# Side-chain replacements in a minibinder for an AsnC-family regulator

The target was an AsnC-family transcriptional regulator from Jannaschia helgolandensis, and the starting design was a 94-residue minibinder. All structures and binding effects described here were computed, not measured.

Target sequence: MLDDIDRHLLRQWQADPDLTATDLAAILGLPAARVSRRIDRLRETGVLRGVHGVIDWGALGYTVEVSLRIQLDKTVPGAFDRFMDAARKVPEVTQMQTFLGRVDLRLTVIARDMGHWQTLYRDRILTLPHIAEIEALMHVANVKTDQSLPI

Starting design: GRFRARMRMRFGRISFYAEVDSPKDLLDFVRFIVDEFQYAFRPRGEEAAERLRRYLEEMEKIYEEGGDDSEEKLEELVEEFQEEFERLSRELSQ

Structure prediction before any mutation:
């Protein structure tokens, strides 16, 4: 259960992950120890999943990027959780965003080349559970995307 | 850029949109699409997939030969490929 303080903290941290608990405390007007305890709880409950670097995948030899817009069959109980659990196991899925509306999720998938993408698509993407529809936007260059939660 | 092609290829509940900015990337995408068409509509769609593959082969020939008008020829073939793809896909989806 997230309160307004938790939401404010997460918005600040998402925008600047280099902020320390002391920095966040100053922004929120709270004691640093209190902010630290909230961060610890967010990690323990799984709300805060981690912090990661953003790397130019082209420099590592990934020349294909695909943005997948996915609609799930929500008549199946637990479709979201089962899909997300499976998608999390695909290393080439570098981003996953959830939405309210017609599109349920957006995944970003990287591949070394089109042959690698073809293999990933057949073996790892089409096998994800409960897919009703997929729209794939394919491009060569990494397009800047908003990694924020849809708030 | 100079060369740029945009394509939409629909396979029932799955759609692929591509923006490619080189003839090589175009060939890679078209090859993927032809392979997926053959897979998605097997076994009924083998003859249709072969017709689509002939477009890929012609595109490859134009690319290998090069020339001042090769990009214009590729753009024209992309349009023909998309029209034929839509027709064949519609036929096999019914």
């Amino acid at each position: 259960m997230l309160d307004d303080i938790d939401r404010h903290l997460l918005r600040q941290w998402q925008a600047d992950p280099d902020l320390t608990a002391t920095d966040l405390a100053a922004i929120l007007g709270l004691p640093a120890a209190r902010v630290s305890r909230r961060i610890d709880r967010l990690r323990e409950t799984g709300v805060l999943r981690g912090v990661h670097g953003v790397i130019d995948w082209g420099a590592l030899g990934y020349t294909v990027e695909v943005s997948l817009r996915i609609q799930l069959d929500k008549t199946v109980p637990g479709a979201f959780d089962r899909f997300m659990d499976a998608a999390r196991k695909v290393p080439e899925v570098t981003q996953m965003q959830t939405f309210l509306g017609r599109v349920d999720l957006r995944l970003t998938v990287i591949a070394r080349d089109m042959g690698h993408w073809q293999t990933l698509y057949r073996d790892r993407i089409l096998t994800l559970p409960h897919i009703a529809e997929i729209e794939a936007l394919m491009h060569v260059a990494n397009v800047k995307t908003d990694q924020s939660l849809p708030i | 850029g100079r060369f740029r092609a945009r394509m939409r290829m629909r396979f029932g509940r799955i759609s692929f949109y591509a923006e490619v900015d080189s003839p090589k990337d175009l060939l890679d995408f078209v090859r993927f699409i032809v392979d997926e068409f053959q897979y998605a509509f097997r076994p009924r769609g083998e003859e249709a997939a072969e017709r689509l593959r002939r477009y890929l082969e012609e595109m490859e020939k134009i690319y290998e030969e090069g020339g001042d008008d090769s990009e214009e020829k590729l753009e024209e073939l992309v349009e023909e490929f998309q029209e034929e793809f839509e027709r064949l896909s519609r036929e096999l989806s019914q």

The binder laid its second strand alongside a target strand, forming backbone hydrogen bonds with target Ile134, Ala136 and Met138. From this strand, binder Ile14 and Phe16 reached Tyr121 on a target helix. The binder's first helix also met the target, placing Phe32 against target Met114, Trp117, Gln118 and Tyr121, and Glu36 in a salt bridge with target Arg122.

Each candidate was made from, and compared with, the best design so far, called the parent sequence.

## Y39E

Y39E had no appreciable predicted effect on binding. Tyr39, in the binder's first helix, had rested against target Arg122, whereas glutamate only grazed it, and binder Ile14 lost contact with target Ile134. Although opposite charges can attract, no new salt bridge formed. The starting design remained the parent sequence.

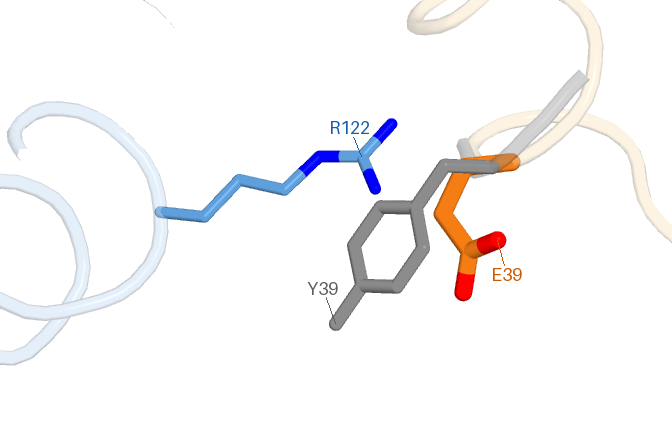
Y39E beside target Arg122, with the old side chain in gray, the new one in orange and target residues in blue. Dashes in these pictures mark polar contacts in a single prediction; only those that persist from model to model count as bonds in the text.

## F16Y

Following F16Y, predicted binding was sharply reduced, and the replacement was dropped. Phe16, on the binder's second strand, had packed against target Tyr121 and Ala136. The candidate yielded no reliable complex, so its contacts could not be read. Tyrosine adds only a hydroxyl, which suggests that the site lacked either room or a hydrogen-bonding partner for that group.

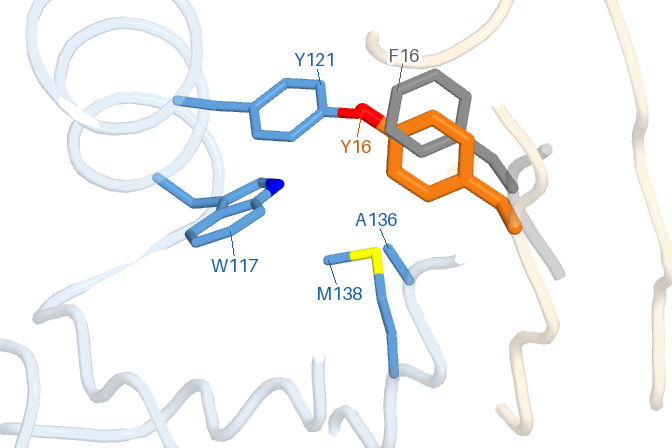
F16Y with target Trp117, Tyr121, Ala136 and Met138.

## A18V/D25A

A18V/D25A was a predicted winner for binding the target and became the parent sequence. On the binder's second strand, Ala18 had scarcely reached target Met138, but the larger valine packed against it. In the first helix, Ala25 kept the contact that aspartate had made with target Val140, and binder Glu19 gained a backbone hydrogen bond to that same valine.

Valine suits strands, while alanine suits helices and here removed a charge beside a nonpolar group. Either replacement could have helped, and neither was tested alone.

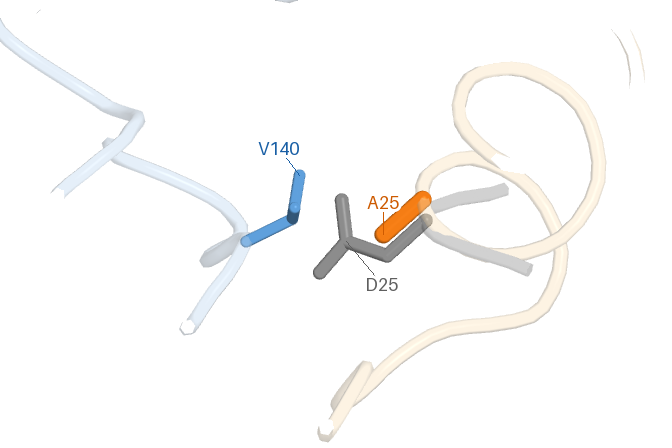
D25A beside target Val140.

## D21S

The D21S variant was judged equivalent to the parent sequence in predicted binding and was not kept. Asp21, in a binder loop, had touched target Ala141 and hydrogen-bonded to the backbone of Asn142. Serine bonded to the backbone of target Val140 instead, apparently trading one attachment for another of similar value.

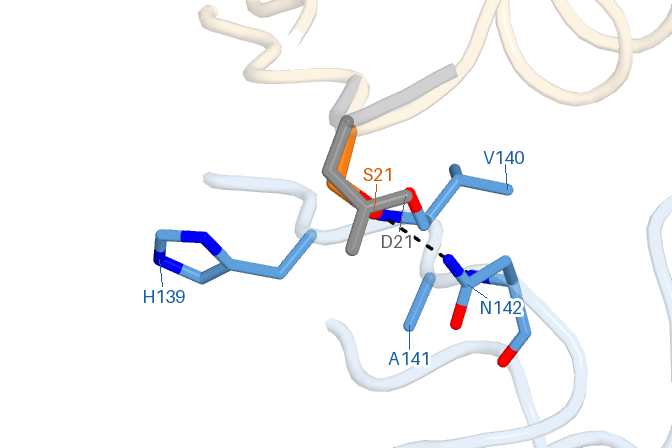
D21S with target His139, Val140, Ala141 and Asn142.

## F16A

F16A was unfavorable for predicted binding and was discarded. In the parent sequence, binder Phe16 contacted target Tyr121, Ala136 and Met138. Alanine made only marginal contact with Ala136, and binder Phe29 also lost its contact with target Met138. Removing the ring probably left a gap in the nonpolar packing, although this cost less than adding a hydroxyl had.

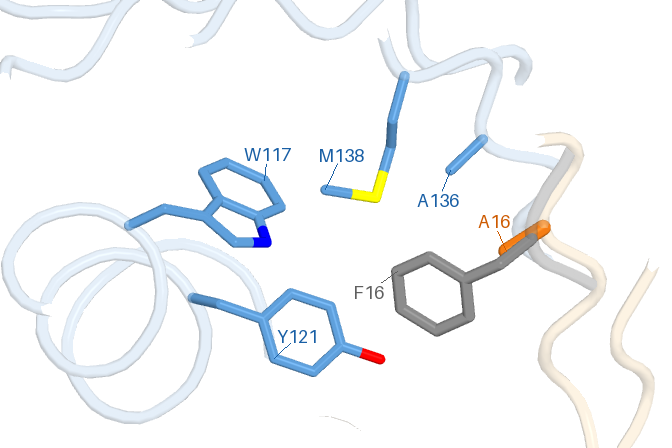
F16A with target Trp117, Tyr121, Ala136 and Met138.

## F32N

With F32N, predicted binding fell steeply, and the parent sequence was retained. Phe32 had extended from the binder's first helix to target Met114, Trp117, Gln118 and Tyr121. No dependable binding arrangement emerged for the candidate. A small polar amide was presumably a poor substitute for a broad hydrophobic ring on this largely nonpolar patch.

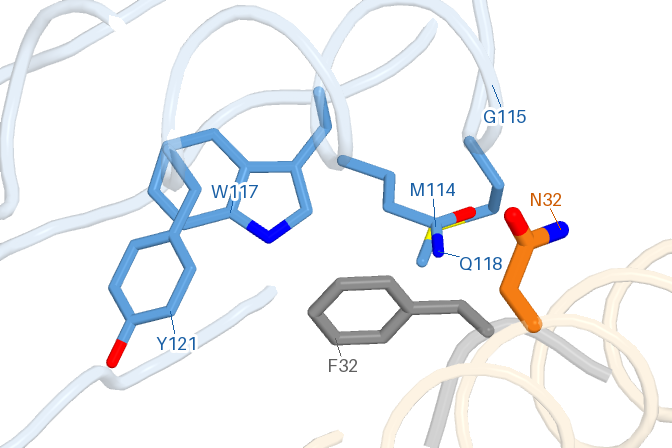
F32N with target Met114, Gly115, Trp117, Gln118 and Tyr121.

## Y17F/F32Y

Y17F/F32Y came out a loser in predicted binding and was set aside. On the binder's second strand, Phe17 preserved the backbone bonds and the packing on target Leu137, but lost tyrosine's hydrogen bond and packing with target Glu135. Binder Tyr32 gained a hydrogen bond to target Trp117 while losing contact with Tyr121. Binder Glu36 also ceased to pack against target Arg122.

The decline could not be assigned to either replacement alone, but the new hydrogen bond did not rescue the pair.

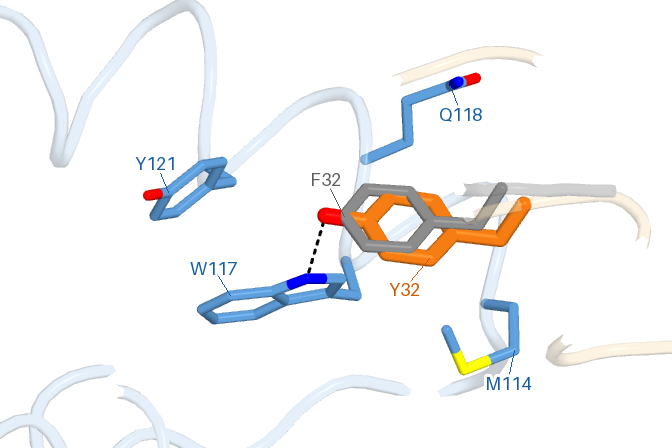
F32Y with target Met114, Trp117, Gln118 and Tyr121.

## F11L

The F11L variant was predicted to bind better than the parent sequence and took its place. Phe11, on the binder's first strand, had made no persistent target contact, and leucine only brushed target Tyr121. More changed elsewhere: binder Arg10 formed a salt bridge with target Glu133, while binder Ile14 and Phe29 picked up contacts with target Tyr121 and Met114, respectively. The smaller side chain may have helped indirectly, by letting its neighbors settle against the target.

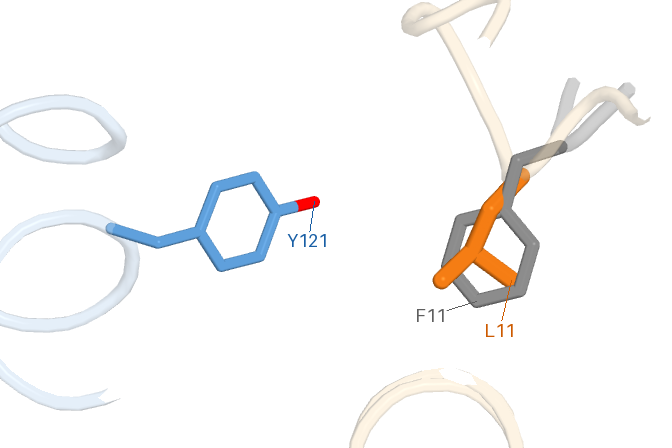
F11L near target Tyr121.

## I14V

I14V was favorable for predicted binding and was carried forward. At this position on the binder's second strand, both isoleucine and valine packed against target Tyr121 and Ile134, so the contacts did not explain the gain. Valine keeps the branched, nonpolar shape with one carbon fewer and may simply have fitted more easily.

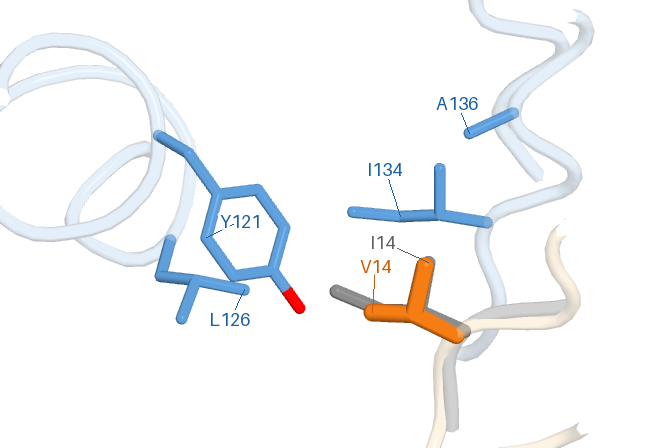
I14V with target Tyr121, Leu126, Ile134 and Ala136.

## K24Q/R53Y

Following K24Q/R53Y, predicted binding was essentially unaltered, and neither replacement was adopted. Positions 24 and 53, in the binder's first and second helices, made no lasting target contact before or after. Removing these two positive charges seemed to matter little to the interface.

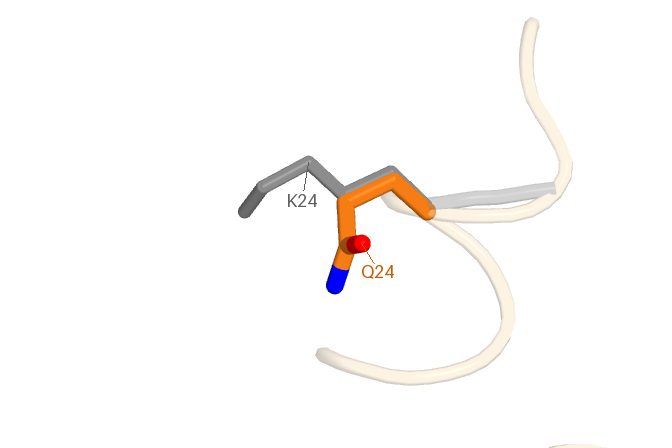
K24Q, with no target residue close enough to be drawn.

## F16D/F29M

F16D/F29M was a heavy loser in predicted binding and went no further. Binder Phe16 had contacted target Tyr121, Ala136 and Met138, while Phe29, in the first helix, had contacted target Met114 and Met138. The candidate could not be placed on the target with confidence.

Burying aspartate's charge in a nonpolar site is a likely cause, consistent with the other replacements of Phe16. However, Met29 was never tested alone, so its share remained unknown.

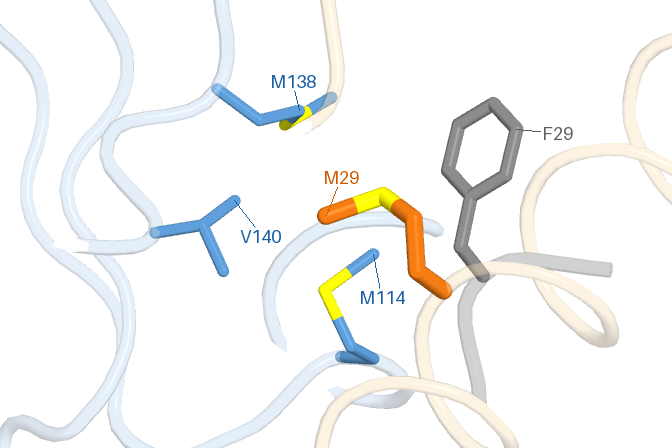
F29M with target Met114, Met138 and Val140.

## K24Q/R31K

The K24Q/R31K variant was on a par with the parent sequence in predicted binding, so the parent stood. Both positions lay in the binder's first helix, and neither the old nor the new side chains engaged the target consistently. R31K also preserved the positive charge.

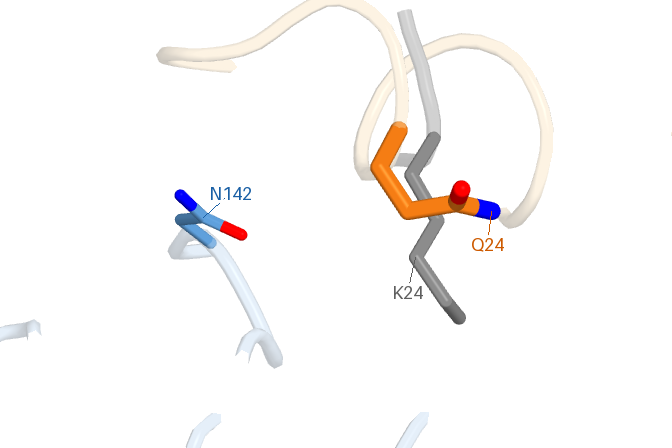
K24Q near target Asn142.

## R13I

R13I made little difference to predicted binding and was not retained. Arg13, in the loop before the binder's second strand, had hydrogen-bonded to the backbones of target Leu126 and Ile131 and packed against Ile131. Isoleucine gave up those bonds but packed against both Ile131 and Ala132, and the backbone bond to target Ile134 survived. Added nonpolar contact may have offset the lost polar interactions.

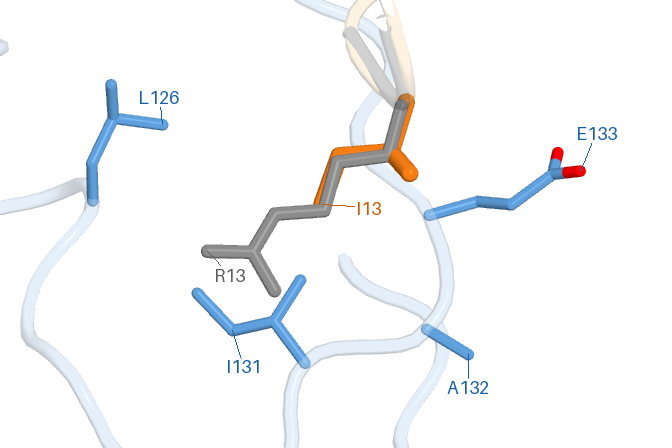
R13I with target Leu126, Ile131, Ala132 and Glu133.

## D28A/F41Y

After D28A/F41Y, predicted binding stayed about the same, as did the parent sequence. In the binder's first helix, Ala28 touched target Met114 just as aspartate had, suggesting that this contact did not need the carboxylate. Neither ring at binder position 41 held a target contact. Binder Asp21 gained contact with target Ala141, without evident benefit.

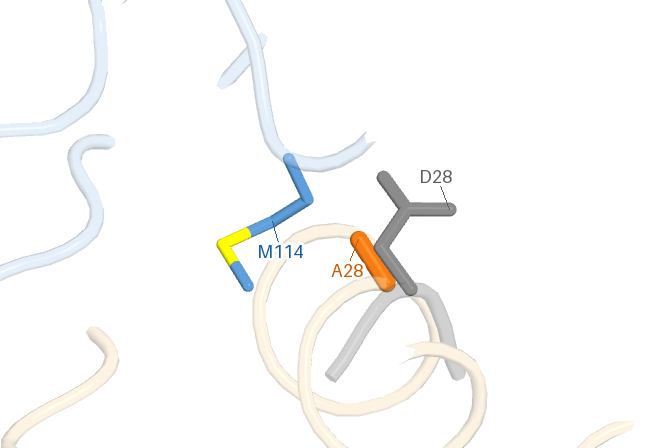
D28A beside target Met114.

## K24Q

K24Q alone was neutral for predicted binding and was not adopted. Neither lysine nor glutamine at this position in the binder's first helix made a sustained target contact, in agreement with both paired candidates that contained the replacement.

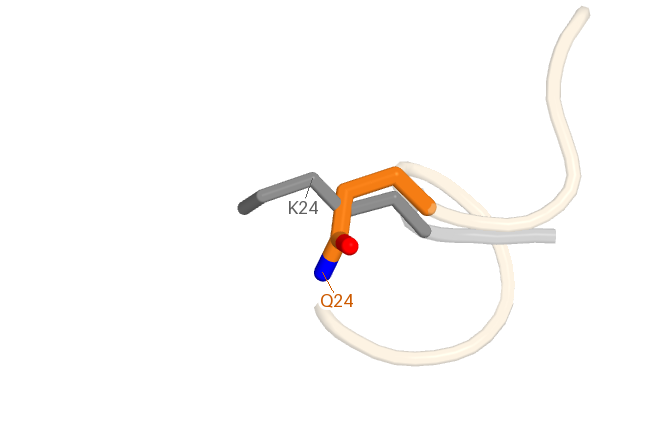
K24Q, shown without target residues because none lay close enough.

## The final design

The best design carried F11L/I14V/A18V/D25A. It had a confidently modelled interface and was predicted to bind far better than the starting design.

Final sequence: GRFRARMRMRLGRVSFYVEVDSPKALLDFVRFIVDEFQYAFRPRGEEAAERLRRYLEEMEKIYEEGGDDSEEKLEELVEEFQEEFERLSRELSQ

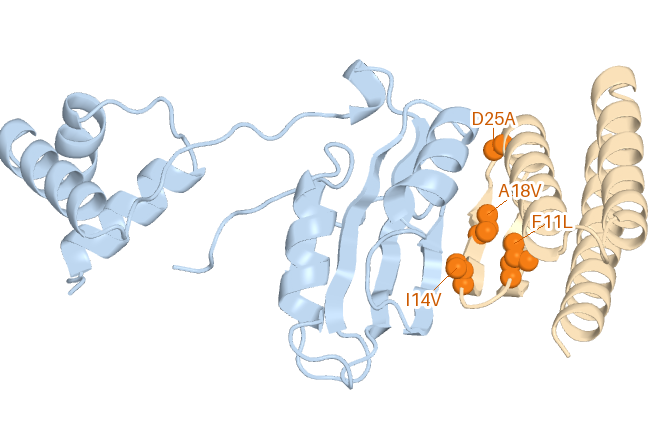
The final complex, with the target in pale blue, the binder in pale orange and side chains that differ from the start as orange spheres.

## What the target wants from a binder

The predictions favored a strand paired with target Ile134 through Met138, backed by nonpolar side chains covering target Met114, Trp117, Tyr121 and Met138. Phenylalanine was preferred at binder positions 16 and 32, with Phe29 packing alongside. Smaller aliphatic residues were favored at the margin, namely Leu11 and Val14, as was the combination of Val18 and Ala25 against target Met138 and Val140.

Around this core, the favored design kept Tyr17 against target Glu135 and Leu137, with salt bridges from binder Arg10 to target Glu133 and from binder Glu36 to target Arg122. Binder positions 13, 21, 24, 28, 31, 39, 41 and 53 tolerated the replacements tried, with no clear predicted gain. Above all, the predictions argued against shrinking the rings at positions 16 and 32 or introducing polar groups there: every candidate that did so fared worse.